# Mutations in a nanobody against the KIF16B PX domain

The target is the PX domain of mouse kinesin-like protein KIF16B.

Target sequence: DPIKISIPRYVLCGQGKDEHFEFEVKISVLDETWTVFRRYSRFREMHKTLKLKYAELAALEFPPKKLFGNKDERVVAERRTHLEKYLREFFSVMLQSETSPLHINKVGLTLSKHT

Starting nanobody (numbered sequentially, as is the target): EVQLVESGGGLVQAGGSLRLFCAASGFTVSNYVMAWLRQAPGKRREWVADISIEGITDYADSVKDRFTISRDNAKNTVSLQMNSLKPEDTAIYFCARADDPFPPLFFPNEDGFDYWGQGTQVTVSS

All structures and effects on binding are computed predictions, and none has been measured.

## E54D

In the starting design, which is the first reference, CDR2 residue E54 forms a salt bridge with target K48. It also lies against the like-charged target E45, with a backbone hydrogen bond between them. The model suggests that E54D probably impairs binding. The shorter aspartate keeps all these interactions, so the local contacts do not explain the result.

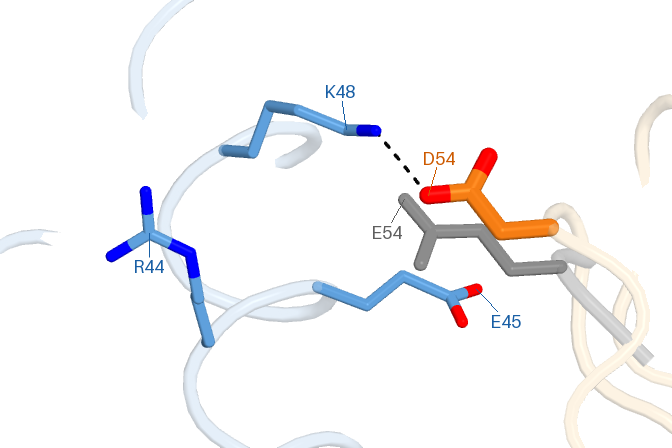
E54D beside target R44, E45 and K48, with the old side chain gray, the new one orange and target residues blue. These views use one predicted model apiece and draw its polar contacts as dashes; some don't hold up in repeat predictions, and the text doesn't count them.

## L105I/N109G

In CDR3, L105 packs against target R38, R42, F43 and M46, while N109 hydrogen-bonds to target H114. Relative to the reference, L105I/N109G is predicted to bind far worse. I105 keeps the leucine's partners, but G109 has no stable contact, and binder P108 loses target V36. Glycine may loosen the loop, although this mutant does not separate the two mutations.

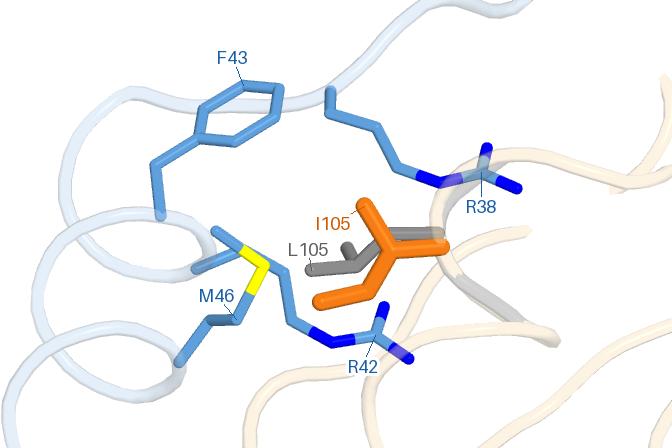
L105I among target R38, R42, F43 and M46.

## I53P/D111I

I53 in CDR2 has a backbone hydrogen bond with target E45, and D111 in CDR3 grazes target T110, K113 and H114. Bearing I53P/D111I, the binder has about the same predicted affinity. P53 loses the hydrogen bond, whereas I111 packs against target T110 and H114. These changes may offset each other, and the reference stays unchanged.

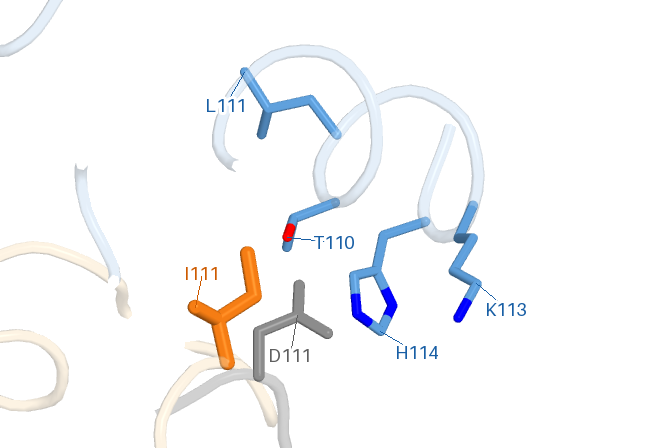
D111I near target T110, L111, K113 and H114.

## F102I/P103L

CDR3 residue F102 covers a hydrophobic patch formed by target M46, L50, F90, M94, P101 and L102. Its neighbor P103 has no stable contact. With F102I/P103L in place, the binder is expected to bind better, and it becomes the reference.

I102 gives up target M46 and M94, but L103 reaches target P101 and binder F106 gains target F90. A smaller side chain and release of the proline's backbone constraint may let the loop settle more favorably, though neither mutation is tested alone.

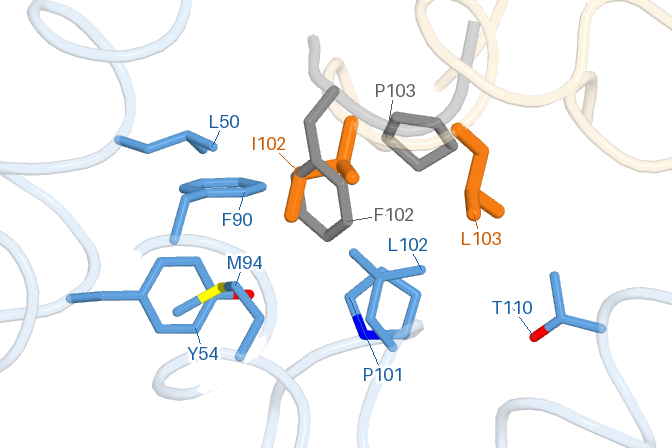
F102I/P103L with target L50, Y54, F90, M94, P101, L102 and T110.

## S52Q/P108L

S52 in CDR2 rests against target R42 and hydrogen-bonds to target E45, while P108 in CDR3 contacts target V36. Carrying S52Q/P108L, the binder is predicted to bind far worse than the reference. The model cannot place it reliably, so no new contacts can be assigned. Glutamine may crowd the target helix, or the loop may need the proline's rigidity.

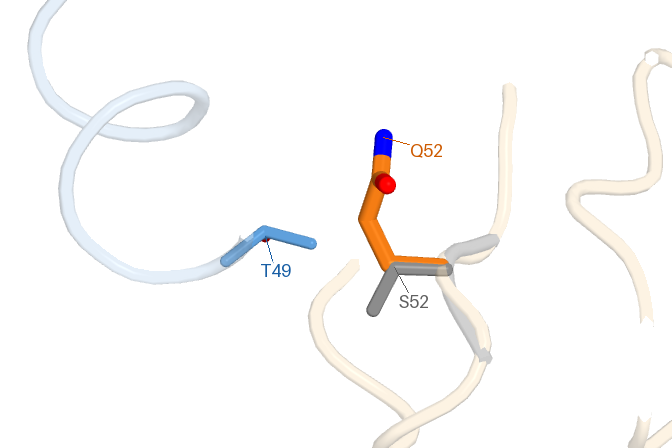
S52Q near target T49, with the old binder superposed on the new pose.

## E110Q/D114A

Neither E110 nor D114, both acidic CDR3 residues, touches the target consistently. The model gives slightly improved binding for E110Q/D114A, which becomes the reference. Q110 packs against target W34 and L111, while A114 has no stable contact. Removing negative charge may ease the approach to the surface around target E32, but either mutation could contribute.

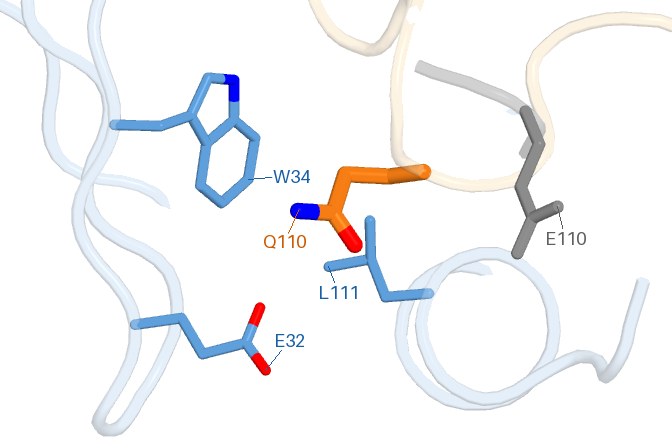
E110Q near target E32, W34 and L111, with the old binder superposed on the new pose.

## D100E

In the reference, CDR3 residue D100 lies against target P101. Relative to that design, D100E is predicted to bind about the same and is not retained. E100 keeps the contact, suggesting that the longer acid offers little here. Elsewhere, framework R44 gains a hydrogen bond to target H114, and binder D50 loses its salt bridge with target R42.

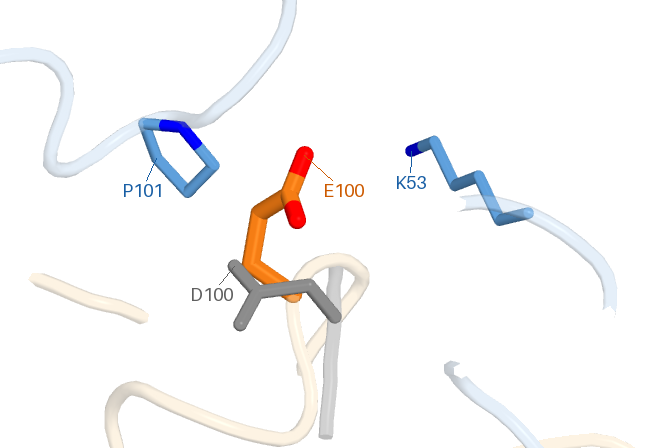
D100E beside target K53 and P101.

## D100F

D100F replaces the same aspartate, next to target P101, with an aromatic residue. Bearing this mutation, the binder has essentially unchanged modelled affinity, and the reference stands. F100 still packs against target P101, with small contact shifts along the loop. The position appears tolerant of both size and charge.

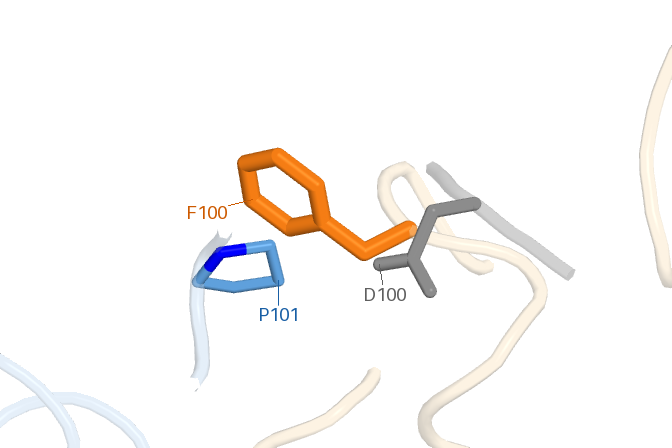
D100F beside target P101.

## I56D/F106W

I56 in CDR2 contacts target R39, S41 and R42. F106 in CDR3 occupies a hydrophobic pocket lined by target I5, I27, F43, M46, L87 and F91. With I56D/F106W in place, the binder is expected to bind worse.

D56 hydrogen-bonds to target S41 but loses target R39. W106 stays in the pocket, exchanging target I5 for V25, V36 and R38, and the salt bridge between binder K64 and target E22 disappears. The larger ring may strain the fit, or the aspartate may be costly to desolvate.

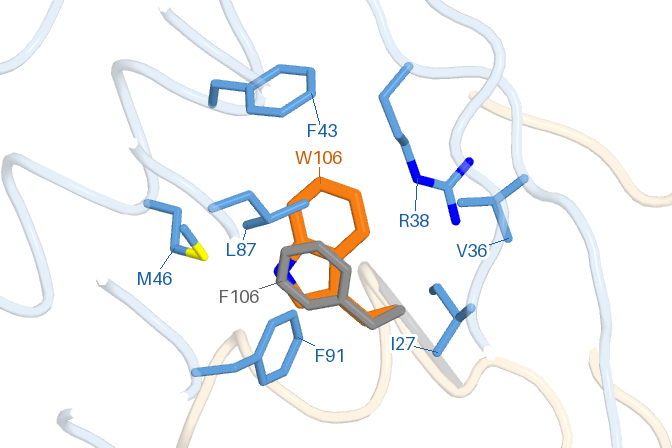
F106W among target I27, V36, R38, F43, M46, L87 and F91.

## L105I

L105I is now made alone. In the reference, L105 packs against target R38, R42 and M46, with a backbone hydrogen bond to the first of these. Carrying L105I, the binder is predicted to bind slightly better and becomes the reference.

I105 keeps these contacts and adds target F43, while binder D50 and D58 gain salt bridges to target R38. The β-branched side chain may seat the loop better. The earlier loss with L105I/N109G therefore more likely reflects N109G, although the backgrounds differ.

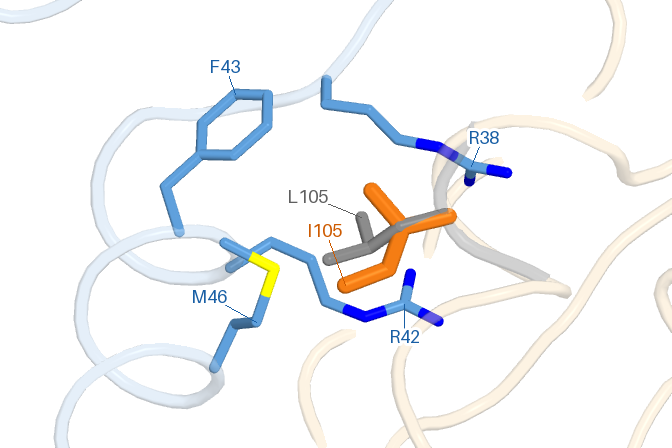
L105I with target R38, R42, F43 and M46.

## E54D/I105L

Binder E54 contacts target E45 and K48, and binder I105 sits among target R38, R42, F43 and M46. The model gives impaired binding for E54D/I105L. Both new residues keep these partners, but binder D50 and D58 lose their salt bridges to target R38. The direction agrees with the single mutants, which lean toward glutamate at 54 and isoleucine at 105.

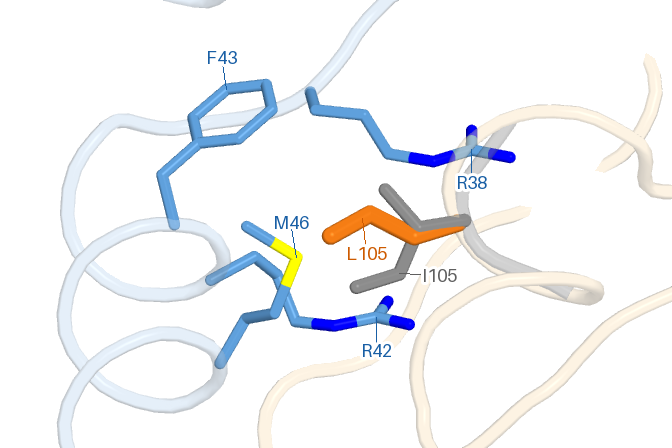
I105L among target R38, R42, F43 and M46.

## I105R/Q110E

Binder I105 touches target F43 and M46 as well as target R38 and R42, while binder Q110 contacts target W34 and H114. Relative to the reference, I105R/Q110E is predicted to bind far worse, and no reliable binding geometry emerges. A likely cause is the long, positive side chain in a partly hydrophobic site flanked by arginines. Restoring an acid near target E32 may add to the penalty.

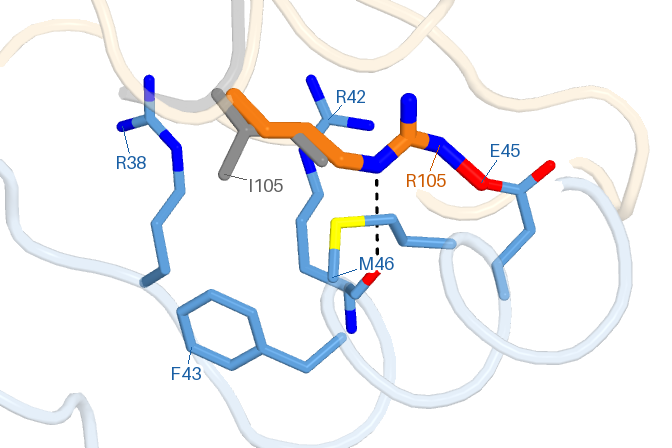
I105R with target R38, R42, F43, E45 and M46.

## D50Q

D50 in CDR2 forms salt bridges with target R38 and R42. Bearing D50Q, the binder has far lower predicted affinity, and its position on the target becomes uncertain. Glutamine is neutral and longer, so this single mutation suggests that a compact, negative side chain is important opposite these arginines.

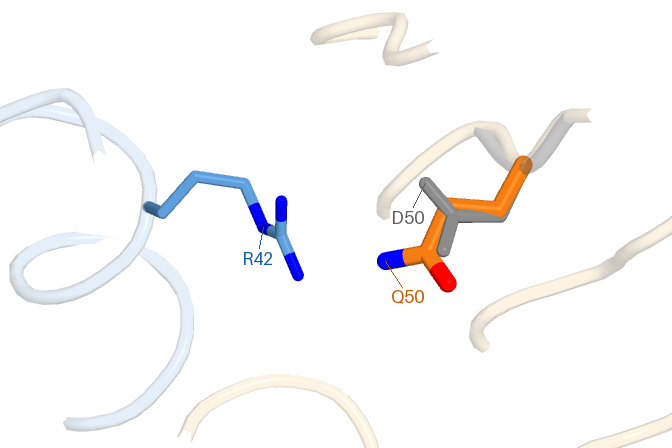
D50Q near target R42, with the old binder superposed on the new pose.

## Q110K/D111N

Binder Q110 packs against target W34 and H114, and binder D111 forms a salt bridge with target K113. With Q110K/D111N in place, the binder is expected to bind slightly better, and it becomes the reference.

K110 forms a salt bridge with target E32, contacts target L111 and pairs backbone to backbone with target T115. N111 pairs similarly with target K113. These interactions may outweigh the lost salt bridges to target K113 and R38, though each mutation's share is unresolved.

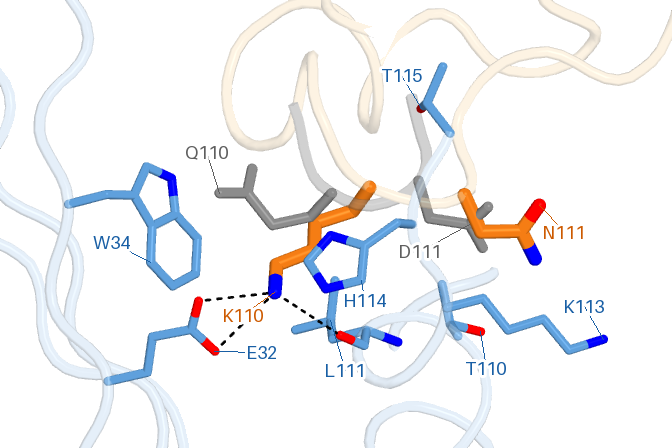
Q110K/D111N with target E32, W34, T110, L111, K113, H114 and T115.

## N111W/F113S

Binder N111 packs against target K113 and shares a backbone hydrogen bond with it, while CDR3 residue F113 only brushes target T115. Carrying N111W/F113S, the binder is predicted to bind much like the reference, which is kept. W111 shifts to target T115, and S113 lightly touches target K113. The target's C-terminal segment seems to accept several arrangements.

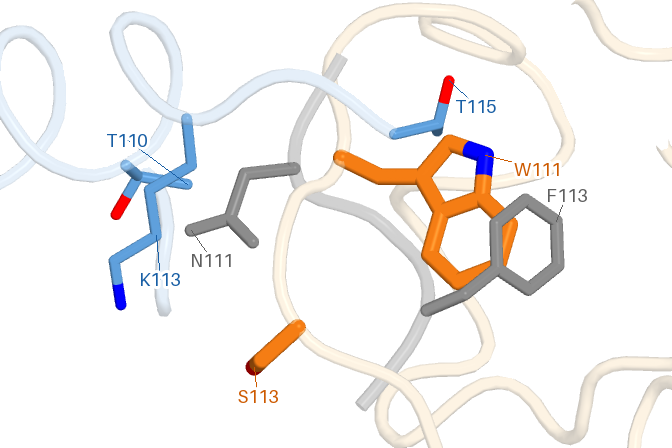
N111W/F113S near target T110, K113 and T115.

## Final design and target preferences

The best design carries F102I/P103L/L105I/E110K/D111N/D114A, all in CDR3. It is predicted to bind far better than the starting nanobody, and its interface is modelled with confidence.

Final sequence: EVQLVESGGGLVQAGGSLRLFCAASGFTVSNYVMAWLRQAPGKRREWVADISIEGITDYADSVKDRFTISRDNAKNTVSLQMNSLKPEDTAIYFCARADDPILPIFFPNKNGFAYWGQGTQVTVSS

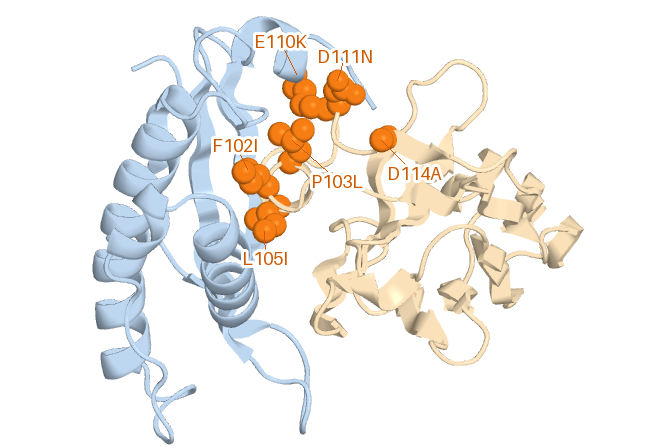
The final complex, with the target pale blue, the binder pale orange and side chains that differ from the start as orange spheres.

The predictions favor a hydrophobic CDR3 core. I102 and L103 cover the patch around target L50, F90 and L102, and I105 lies against target F43 and M46. F106 fills the pocket containing target I27, L87 and F91, with binder F107 alongside on target W34.

In CDR2, they favor acids facing the target's basic residues, most clearly D50 opposite target R42, accompanied by binder D58 and by E54 opposite target K48. Later in CDR3, they modestly favor removing acids, with K110 facing target E32 and the loop backbone pairing with target K113 and T115. Binder positions 100 and 111 accept varied side chains.

The predictions argue against glutamine at binder position 50 and, less firmly, aspartate at 54. They also disfavor I105R/Q110E, S52Q/P108L, I56D/F106W and probably N109G, although these mutations are tested only in pairs.